# Reading an Antibody Interface on a Lysin Domain Protein

The surface the binder covers is a patch of helices, where tryptophans sit among charged residues, together with a short neighbouring loop rich in proline. It belongs to the peptidoglycan-binding lysin domain-containing protein of Janibacter hoylei, and the sequence shown may be one domain of it. The binder is an antibody Fv with a heavy and a light chain.

Target: MVRRGDSLWSIVRAQLGPGATDAEIADAWPRWHAANARRVGPDPHLLLPGTRLVPPTDRHEPGTSPTTKGTP

Starting design: VH: EVQLVESGGSVVQPGRALRLSCAASGISLLLTWMYWVRQAPGKGLEWLGVITGRYGITYYADSVKGRFTISRDNSKNTLYLQMNSLRIEDTAVYYCAKADFSSSTGAIFLDVWGQGTTVTVSS VL: QSVLTQPRSVSGSPGQSVTISCTGTSSDVRLTNYISWYQQHPGKAPKFMIYDVSKRASGVPDRFSGSKSGNTASLIISGLQAEDEADYYCSSDGRNFRQVFGGGTQLTVL

A model of the two together, with the target as the first chain:
């Protein structure tokens, strides 16, 4: 659930955990937006408190592969 | 040091196609969001589109959607803009730019720009 | 869908301060939260100056500063110098990861 002061960027950072780079956050950010676009609308920064977000799935993502470099 | 060099601009007739290139060095296009921006003579900057890093997701301005395609060849670290059905109003200097992000907000900014390549569409 | 409005031109004398405004729509105050500024000399590519409203890019003199108040972001240039004569653009994050540019402001140093 979105809290006051949260943004989609900050929620994605929290989900990826400590040590996530800005590049890793930026990789996930459009996918989180797409999975939640009906709830949050087209603006990737606008987020109302109380909104419930769902994580993106790995299906039907343009140009994506879950096997892209991910050695953490 | 990050460098971006556009090429492929020329004089073409309306209705023709043209492909622009943006060679990148000092960064990997797999890690970097890349933007295309143009500027018509005497006019301001106009965003055309973006390709994201790892997943290569593309977004386009309404003015070029359906006619322009952004792609890249990661093995050559080169970004492309394929421009089809060119019109006189597409005459402009075309820039590629690399994005970066505010760590706190995710706000996008274009921190490195190429020198631009000129496309002239005239009959 | 939001438009960033800049004055067409501003002018100042060497040593003065000038302010270039960038105003979003009154109903969308969030545009001014993500403002960047770019400088463009004639015939040159844009140069990144300011991000996040007020943070200077590396190498940008501290006489360039940014701020916002309500729905207007401002680029402030103090100690105006002849080389500051250029076009200045604001930008912000639009819908679906798009970038929105202001129309540009021509700064003349008299």

Residues are numbered sequentially along each chain. Structures and outcomes alike are computed: they reflect how good the interface is predicted to be, and no experiment stands behind them.

On the target, the helical part of the patch includes Trp9, Arg13, Asp22, Ala26, Asp27, Trp29, Pro30, Arg31 and His33, and the loop runs from Pro42 to His45. The heavy chain mostly covers the helices. The light chain mostly covers the loop, though its Phe97 also reaches target Trp29, Pro30 and His33. Each step below is compared with the working design, meaning the best one so far.

## Step 1: heavy position 102

Q: Any predicted binding penalty from heavy p.Ser102Val?

A: None; it's a predicted bonus, and the swap joins the working design. Position 102 sits in CDR-H3, where serine only grazes target Trp9. Valine does no more than that, although the binder settles into a somewhat different pose. The contacts don't explain the gain.

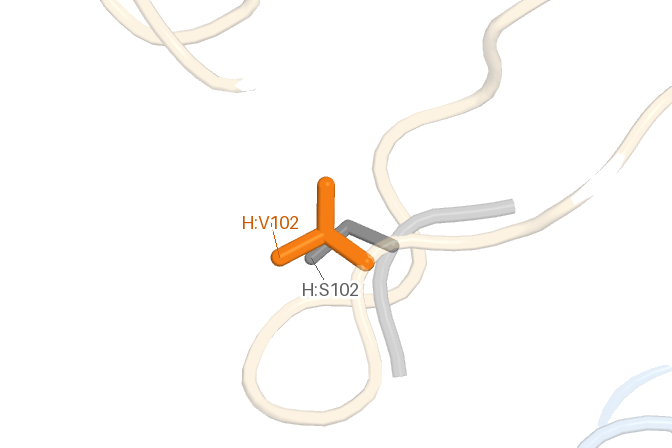
Close-up of heavy p.Ser102Val, with the old side chain in gray and the new one in orange; no target residue is close enough to be drawn. Throughout, dashed lines are the polar contacts of just the one model drawn; the text counts only contacts that most of the models share.

## Step 2: heavy positions 54 and 103, light position 94

Q: With heavy p.Arg54Tyr + heavy p.Ser103Gln + light p.Gly94Tyr, is binding to the target predicted to be tightened or loosened?

A: Loosened, and by a lot, so the working design stays as it was. In CDR-H2, residue 54 keeps its backbone hydrogen bond to target Asp27, but tyrosine loses arginine's packing there. In CDR-H3, residue 103 keeps its backbone bonds to target Trp9 and Arg13, while serine's side-chain hydrogen bond to target Asp22 disappears. Light residue 94 grazes target Pro44 either way. Losing polar and charged partners for the two aspartates may matter, but the swaps came together and can't be separated.

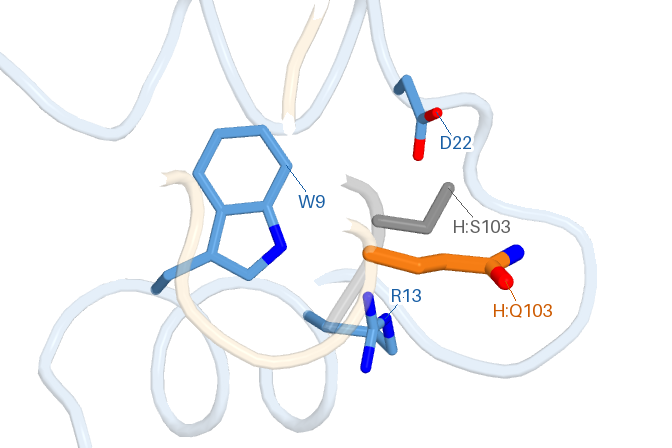
Close-up of heavy p.Ser103Gln, with target Trp9, Arg13 and Asp22.

## Step 3: heavy position 106

Q: How would predicted binding to the target shift if the binder took on heavy p.Gly106Met?

A: It would likely weaken greatly, and the swap is dropped. Glycine 106, in CDR-H3, only brushes target Trp9, Trp29 and His45. Methionine presses against Trp9, Asp22, Ile25, Ala26 and Trp29, and the pose shifts. Heavy Thr52 and Ile57 gain contacts with target Pro30, and Ile57 also with Arg31. In exchange, heavy Trp33 leaves Trp29, Phe101 leaves Trp9, and Ser103 loses its backbone bond to Trp9. The likely reason is size: the new side chain takes up room its neighbours were using.

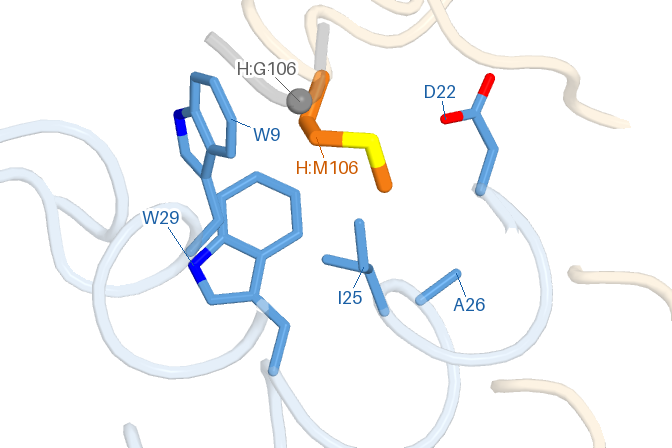
Close-up of heavy p.Gly106Met, with target Trp9, Asp22, Ile25, Ala26 and Trp29.

## Step 4: heavy position 103

Q: Is the heavy p.Ser103Leu variant worth pursuing for binding?

A: No, it is predicted to bind worse, so serine stays. Leucine keeps the backbone bond to target Trp9 but loses the one to Arg13. The side-chain hydrogen bond to Asp22 gives way to plain packing on Arg13 and Asp22. The pose shifts too, bringing heavy Asp100 near the like-charged Asp22 and taking heavy Arg54 off Asp27. Probably the greasy side chain is a poor match for charged neighbours, since it cannot hydrogen-bond to them.

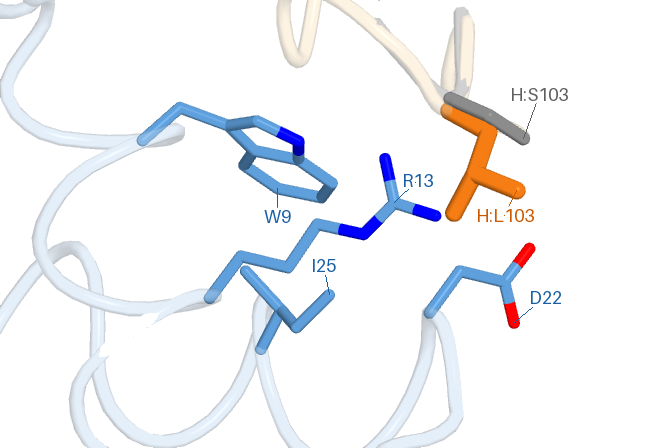
Close-up of heavy p.Ser103Leu, with target Trp9, Arg13, Asp22 and Ile25.

## Step 5: heavy position 56, light positions 33 and 95

Q: Any predicted binding penalty from heavy p.Gly56Ala + light p.Asn33Asp + light p.Arg95Asp?

A: None; a bonus is expected, and all three swaps enter the working design. Heavy 56, in CDR-H2, and light 33, in CDR-L1, have no steady contact with the target before or after. Light 95, in CDR-L3, lies against target Pro42 as arginine and still does as aspartate. The contacts don't explain the improvement, and nothing here shows which swap brings it.

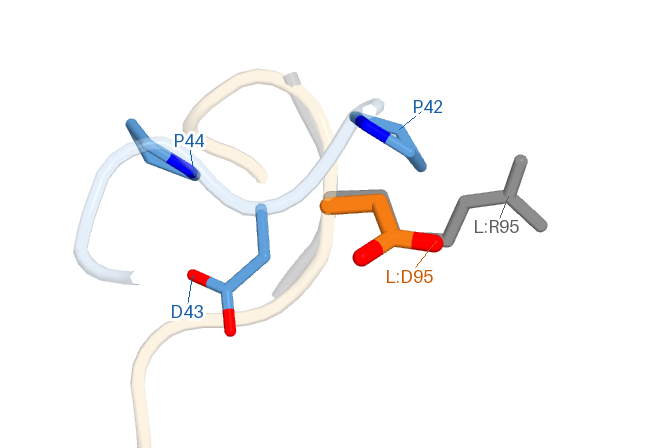
Close-up of light p.Arg95Asp, with target Pro42, Asp43 and Pro44.

## Step 6: heavy positions 54 and 55, light position 93

Q: With heavy p.Arg54Ser + heavy p.Tyr55His + light p.Asp93Leu, does predicted binding to the target tighten or loosen?

A: It loosens markedly, by the look of it, and none of the three is kept. Serine 54 holds the backbone bond to target Asp27 and adds a side-chain one. Histidine 55 keeps tyrosine's hydrogen bond to target Arg31 and its packing there, but not the packing on Asp27. Heavy Leu31 gains contacts with target Ala23 and Asp27. On the light chain, Asp93 had both a hydrogen bond to and packing on target His45; leucine rests on Trp29 and Pro44 instead. Leucine's inability to hydrogen-bond with His45 is a plausible cause, though not an isolated one.

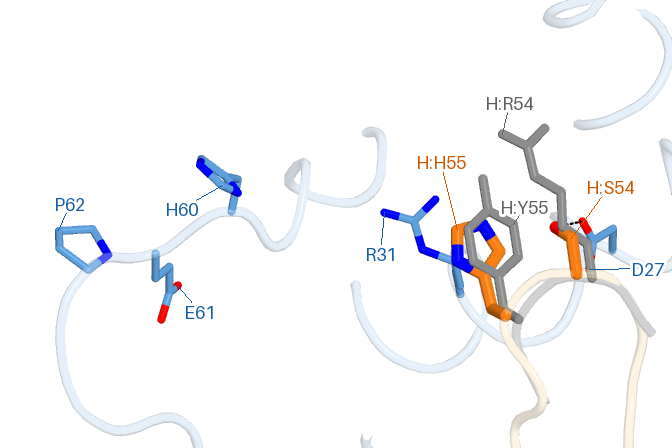
Close-up of heavy p.Tyr55His and heavy p.Arg54Ser, with target Asp27, Arg31, His60, Glu61 and Pro62.

## Step 7: heavy positions 57, 59 and 102

Q: How would predicted binding to the target shift if the binder took on heavy p.Ile57Leu + heavy p.Tyr59Leu + heavy p.Val102Trp?

A: It would probably weaken a great deal, so the working design is unchanged. All three positions touch the target lightly. In CDR-H2, leucine 57 keeps a faint contact with target Pro30 but loses one with Arg31, and leucine 59 gives up tyrosine's faint touch on Pro30. In CDR-H3, tryptophan 102 grazes target Trp9 just as valine did. Such small changes don't account for so large a drop.

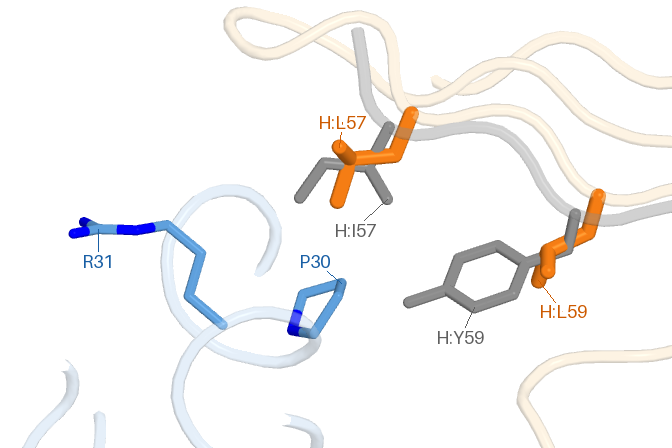
Close-up of heavy p.Ile57Leu and heavy p.Tyr59Leu, with target Pro30 and Arg31.

## Step 8: light position 93

Q: Is the light p.Asp93Glu variant worth pursuing for binding?

A: No, it is predicted to bind far worse, and aspartate stays. Yet glutamate keeps both the hydrogen bond to target His45 and the packing against it, while heavy Tyr55 gains a contact with target His60. The contacts alone don't explain the fall. Charge is the same, so glutamate's extra length is the likeliest culprit.

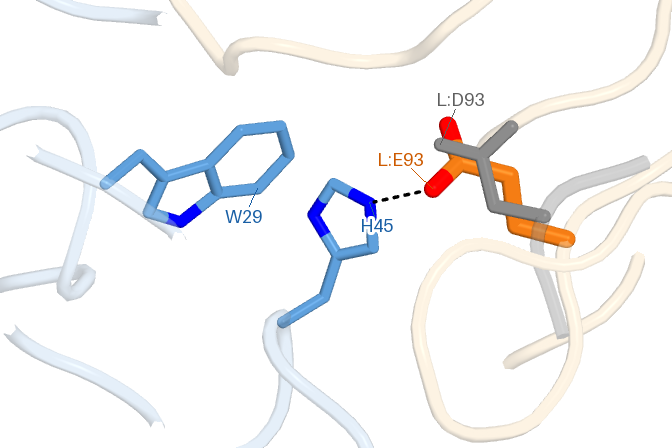
Close-up of light p.Asp93Glu, with target Trp29 and His45.

## Step 9: heavy positions 54 and 56, light positions 34 and 96

Q: Any predicted binding penalty from heavy p.Arg54Ser + heavy p.Ala56Gly + light p.Tyr34Met + light p.Asn96Tyr?

A: None; it's a predicted bonus, and all four swaps join the working design. Serine 54 adds a side-chain hydrogen bond to target Asp27 beside the backbone one. Heavy 56 returns to glycine, still without steady contact. Light 34, in CDR-L1, lies against target His45 as either residue. Light 96, in CDR-L3, keeps its backbone-to-backbone bond with target Pro42, and tyrosine also packs on Pro42 and His33. Elsewhere, heavy Leu31 reaches Asp27, Trp33 hydrogen-bonds to the backbone of Ala26, and Thr52 meets Pro30, while Tyr55 leaves Asp27. The larger, aromatic residue at light 96 plausibly helps, but the credit can't be divided.

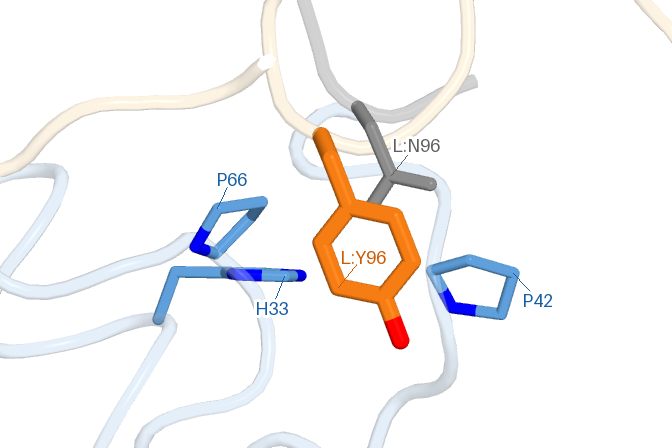
Close-up of light p.Asn96Tyr, with target His33, Pro42 and Pro66.

## Step 10: heavy position 101

Q: With heavy p.Phe101Ile, is binding to the target predicted to be tightened or loosened?

A: Loosened, by the look of it, so phenylalanine stays. In CDR-H3, Phe101 lies against target Trp9, Ala26 and Trp29. Isoleucine keeps the first two but loses Trp29, and the pose shifts, with heavy Tyr55 now touching Asp27. A smaller side chain with no aromatic ring is probably a weaker partner for the tryptophans.

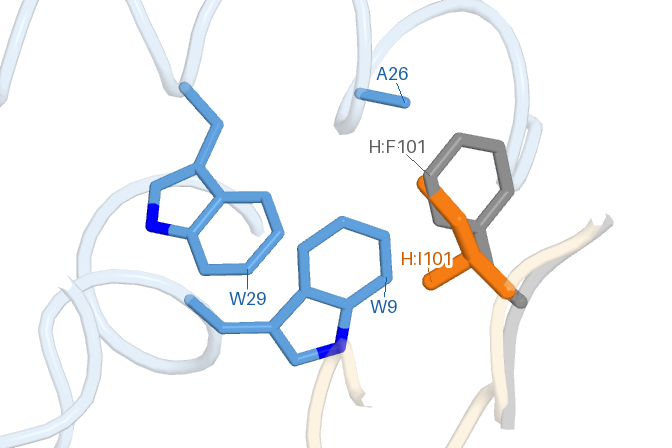
Close-up of heavy p.Phe101Ile, with target Trp9, Ala26 and Trp29.

## Step 11: heavy position 106

Q: How would predicted binding to the target shift if the binder took on heavy p.Gly106Leu?

A: It would likely weaken severely, and glycine is retained. Leucine turns glycine's light touch into packing on target Trp9, Asp22, Ile25 and Trp29, and the pose moves. Light Arg30 gains target His45, but heavy Phe101 and the backbone of Ser103 both lose Trp9, and Ile108 loses Trp29. As with methionine here, added bulk seems to displace better-placed neighbours.

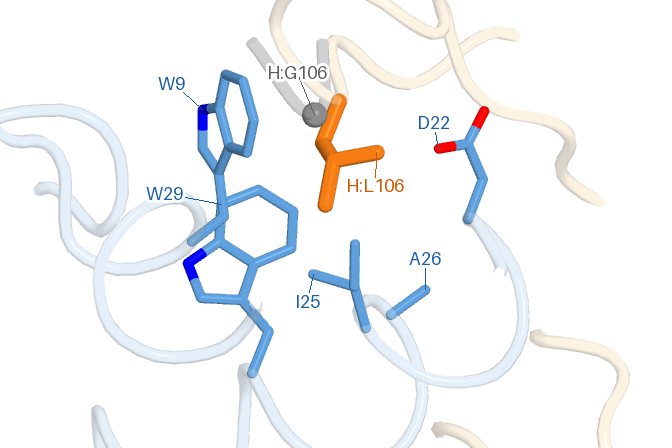
Close-up of heavy p.Gly106Leu, with target Trp9, Asp22, Ile25, Ala26 and Trp29.

## Step 12: heavy position 55

Q: Is the heavy p.Tyr55His variant worth pursuing for binding?

A: Not for binding; it's predicted to be about unchanged, and the working design keeps tyrosine. Tyr55 both hydrogen-bonds to and packs on target Arg31, and histidine keeps only the packing. That hydrogen bond therefore seems to add little.

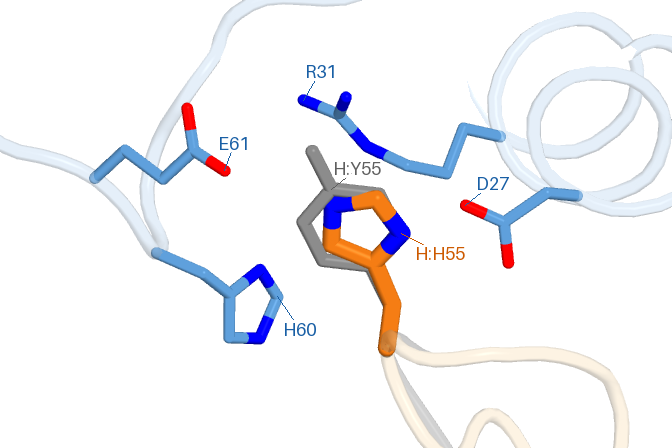
Close-up of heavy p.Tyr55His, with target Asp27, Arg31, His60 and Glu61.

## Step 13: heavy positions 53, 55, 103 and 108

Q: Any predicted binding penalty from heavy p.Gly53Tyr + heavy p.Tyr55Pro + heavy p.Ser103Asn + heavy p.Ile108Leu?

A: Yes, a large one, and all four are dropped. In the working design, Gly53 grazes target Asp27, Tyr55 holds Arg31, Ser103 bonds to Trp9, Arg13 and Asp22, and Ile108 lies against Trp29. The variant has no reliably predicted placement on the target, so its new contacts can't be read. What was at stake is clear; which swap does the damage is not.

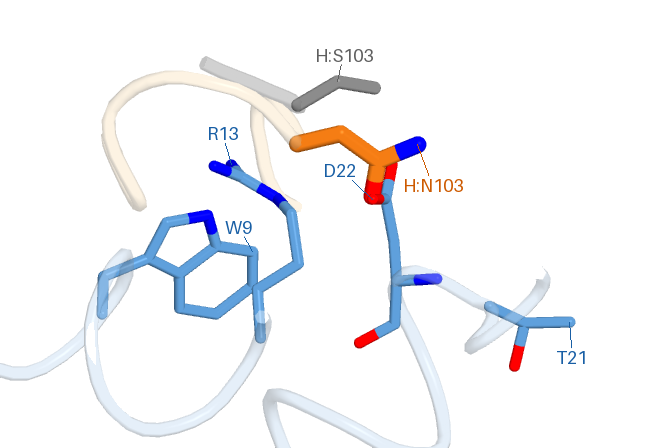
Close-up of heavy p.Ser103Asn, the variant laid onto the earlier design's pose, with target Trp9, Arg13, Thr21 and Asp22.

## Step 14: light position 93

Q: With light p.Asp93Glu, tried again in the updated working design, does predicted binding to the target tighten or loosen?

A: It loosens, by the look of it, and aspartate stays. Once more, glutamate keeps the hydrogen bond to target His45 and the packing. Heavy Tyr55 gains Asp27, and light Asp95 no longer sits close to the like-charged target Asp43. None of this explains the loss, so the extra length remains the likeliest reason.

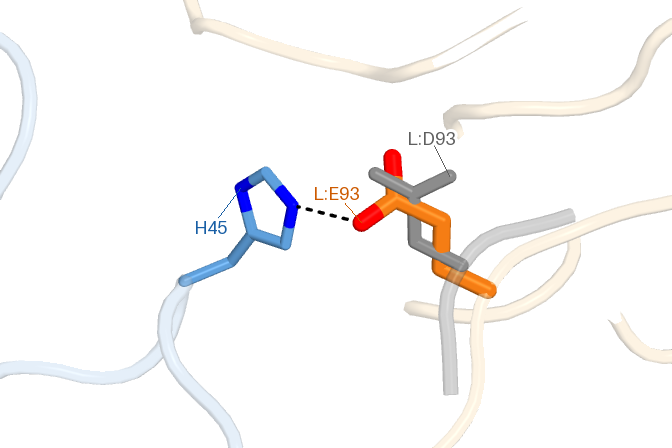
Close-up of light p.Asp93Glu, with target His45.

## Step 15: heavy position 54, light positions 34, 95 and 96

Q: How would predicted binding to the target shift if the binder took on heavy p.Ser54Arg + light p.Met34Tyr + light p.Asp95Asn + light p.Tyr96Asn?

A: It would likely weaken, so none is adopted. Three of these restore starting residues; Asn95 is new. Arginine 54 keeps the backbone bond to target Asp27 but swaps serine's side-chain bond for packing. Light 34 still meets His45, and light 95 still meets Pro42, now without a like charge near Asp43. Asparagine 96 keeps its backbone bond to Pro42 but loses the packing on Pro42 and His33. Heavy Tyr55 gains Asp27, while Leu31 loses it, Trp33 loses its bond to the backbone of Ala26, and Thr52 loses Pro30. The smaller residue at light 96 may be part of the cause.

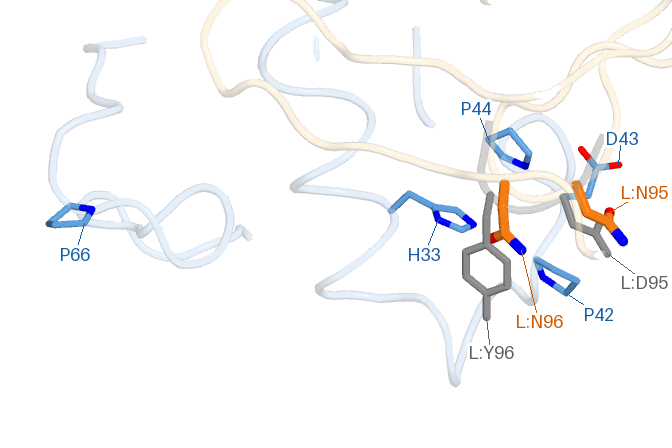
Close-up of light p.Tyr96Asn and light p.Asp95Asn, with target His33, Pro42, Asp43, Pro44 and Pro66.

## Step 16: heavy positions 55, 57, 58 and 106

Q: Is the heavy p.Tyr55Met + heavy p.Ile57Pro + heavy p.Thr58Ile + heavy p.Gly106Pro variant worth pursuing for binding?

A: No, it is predicted to bind worse, and the working design stands. Methionine 55 loses tyrosine's firm hold on target Arg31 and only grazes Asp27, Arg31 and His60. Proline 57 keeps Pro30 but not Arg31. Isoleucine 58 gains Thr67, and proline 106 gains Trp9, Trp29 and a backbone bond to His45. Meanwhile heavy Ser103 loses its hydrogen bond to Asp22, and light Asp95 is no longer near Asp43. The new contacts apparently don't repay the lost polar ones.

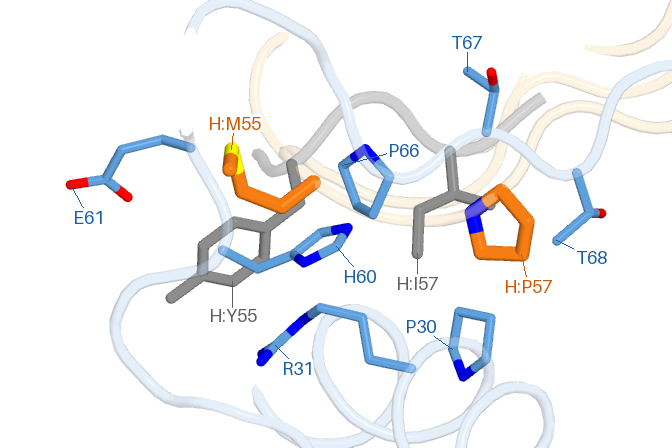
Close-up of heavy p.Tyr55Met and heavy p.Ile57Pro, with target Pro30, Arg31, His60, Glu61, Pro66, Thr67 and Thr68.

## Step 17: light position 95

Q: Any predicted binding penalty from light p.Asp95Thr?

A: None, and no bonus either, so aspartate stays in the working design. Threonine still lies against target Pro42, the like charge near Asp43 is gone, and the pose shifts. Having two negative charges close together here seems to cost little.

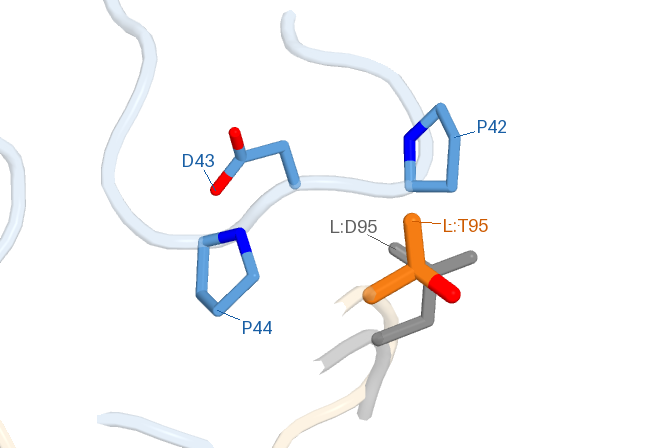
Close-up of light p.Asp95Thr, with target Pro42, Asp43 and Pro44.

## Step 18: heavy positions 55 and 58, light positions 93 and 95

Q: With heavy p.Tyr55His + heavy p.Thr58Ile + light p.Asp93Glu + light p.Asp95Arg, is binding to the target predicted to be tightened or loosened?

A: Loosened, by the look of it, and none is kept. Histidine 55 loses the hydrogen bond to target Arg31 but keeps the packing. Isoleucine 58 grazes Lys69 and Gly70. Glutamate 93 holds His45 as before, and arginine 95 still meets Pro42, away from any like charge. The pose shifts, and light Arg30 gains His45. Glutamate 93 is a plausible contributor, since it lowers the prediction alone while histidine 55 does not; the other two are never isolated.

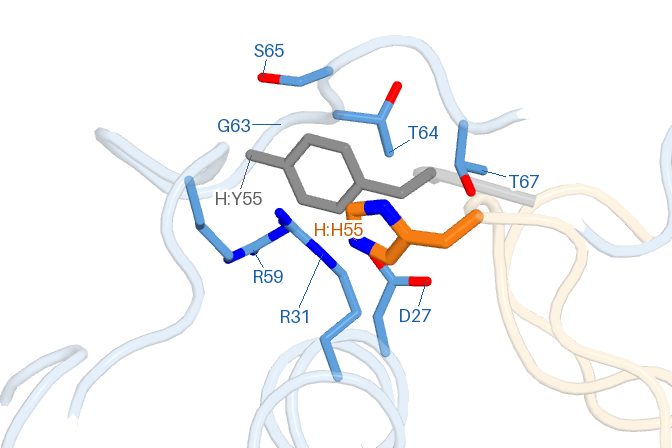
Close-up of heavy p.Tyr55His, with target Asp27, Arg31, Arg59, Gly63, Thr64, Ser65 and Thr67.

## The design that comes out ahead

The best design overall is the one set at step 9, predicted to bind far better than the start. It carries heavy p.Arg54Ser + heavy p.Ser102Val + light p.Asn33Asp + light p.Tyr34Met + light p.Arg95Asp + light p.Asn96Tyr.

Final design: VH: EVQLVESGGSVVQPGRALRLSCAASGISLLLTWMYWVRQAPGKGLEWLGVITGSYGITYYADSVKGRFTISRDNSKNTLYLQMNSLRIEDTAVYYCAKADFVSSTGAIFLDVWGQGTTVTVSS VL: QSVLTQPRSVSGSPGQSVTISCTGTSSDVRLTDMISWYQQHPGKAPKFMIYDVSKRASGVPDRFSGSKSGNTASLIISGLQAEDEADYYCSSDGDYFRQVFGGGTQLTVL

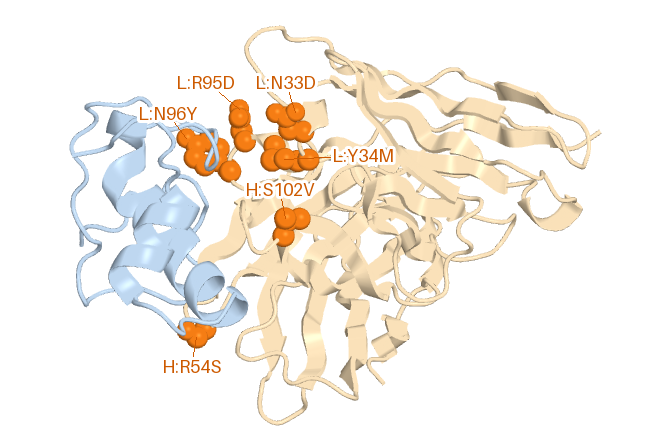
The whole final complex, with the target in pale blue, the binder in pale orange, and the side chains that differ from the start as orange spheres.

## What this target wants from a binder

The predictions favor an aromatic side chain at heavy 101, against target Trp9, Ala26 and Trp29; isoleucine alone does worse. Heavy Trp33 and light Phe97 also cover this greasy centre, but neither is tested.

Next to it, heavy 103 favors a small polar serine that reaches Asp22. Leucine alone is worse, and glutamine and asparagine appear only in losing combinations. Heavy 106 favors glycine: methionine and leucine each cost a great deal, and proline sits in a losing set. Contacts gained by adding bulk here are a poor bargain.

At the loop, light 93 favors aspartate facing His45. Glutamate alone falls twice despite keeping its contacts, so length appears to matter as well as charge. Light 96 seems to favor tyrosine over Pro42 and His33, though only combined swaps support this.

Other positions are looser or less certain. Heavy 55 accepts tyrosine or histidine on Arg31, and light 95 accepts aspartate or threonine by Pro42. Serine at heavy 54 suits Asp27 on paper, but it appears in both a winning and a losing combination. Valine at heavy 102 helps for reasons the contacts don't show.

The predictions advise against filling the space at heavy 106, putting a greasy side chain at heavy 103, or lengthening the acid at light 93. They also caution against judging a swap by how many new contacts it makes.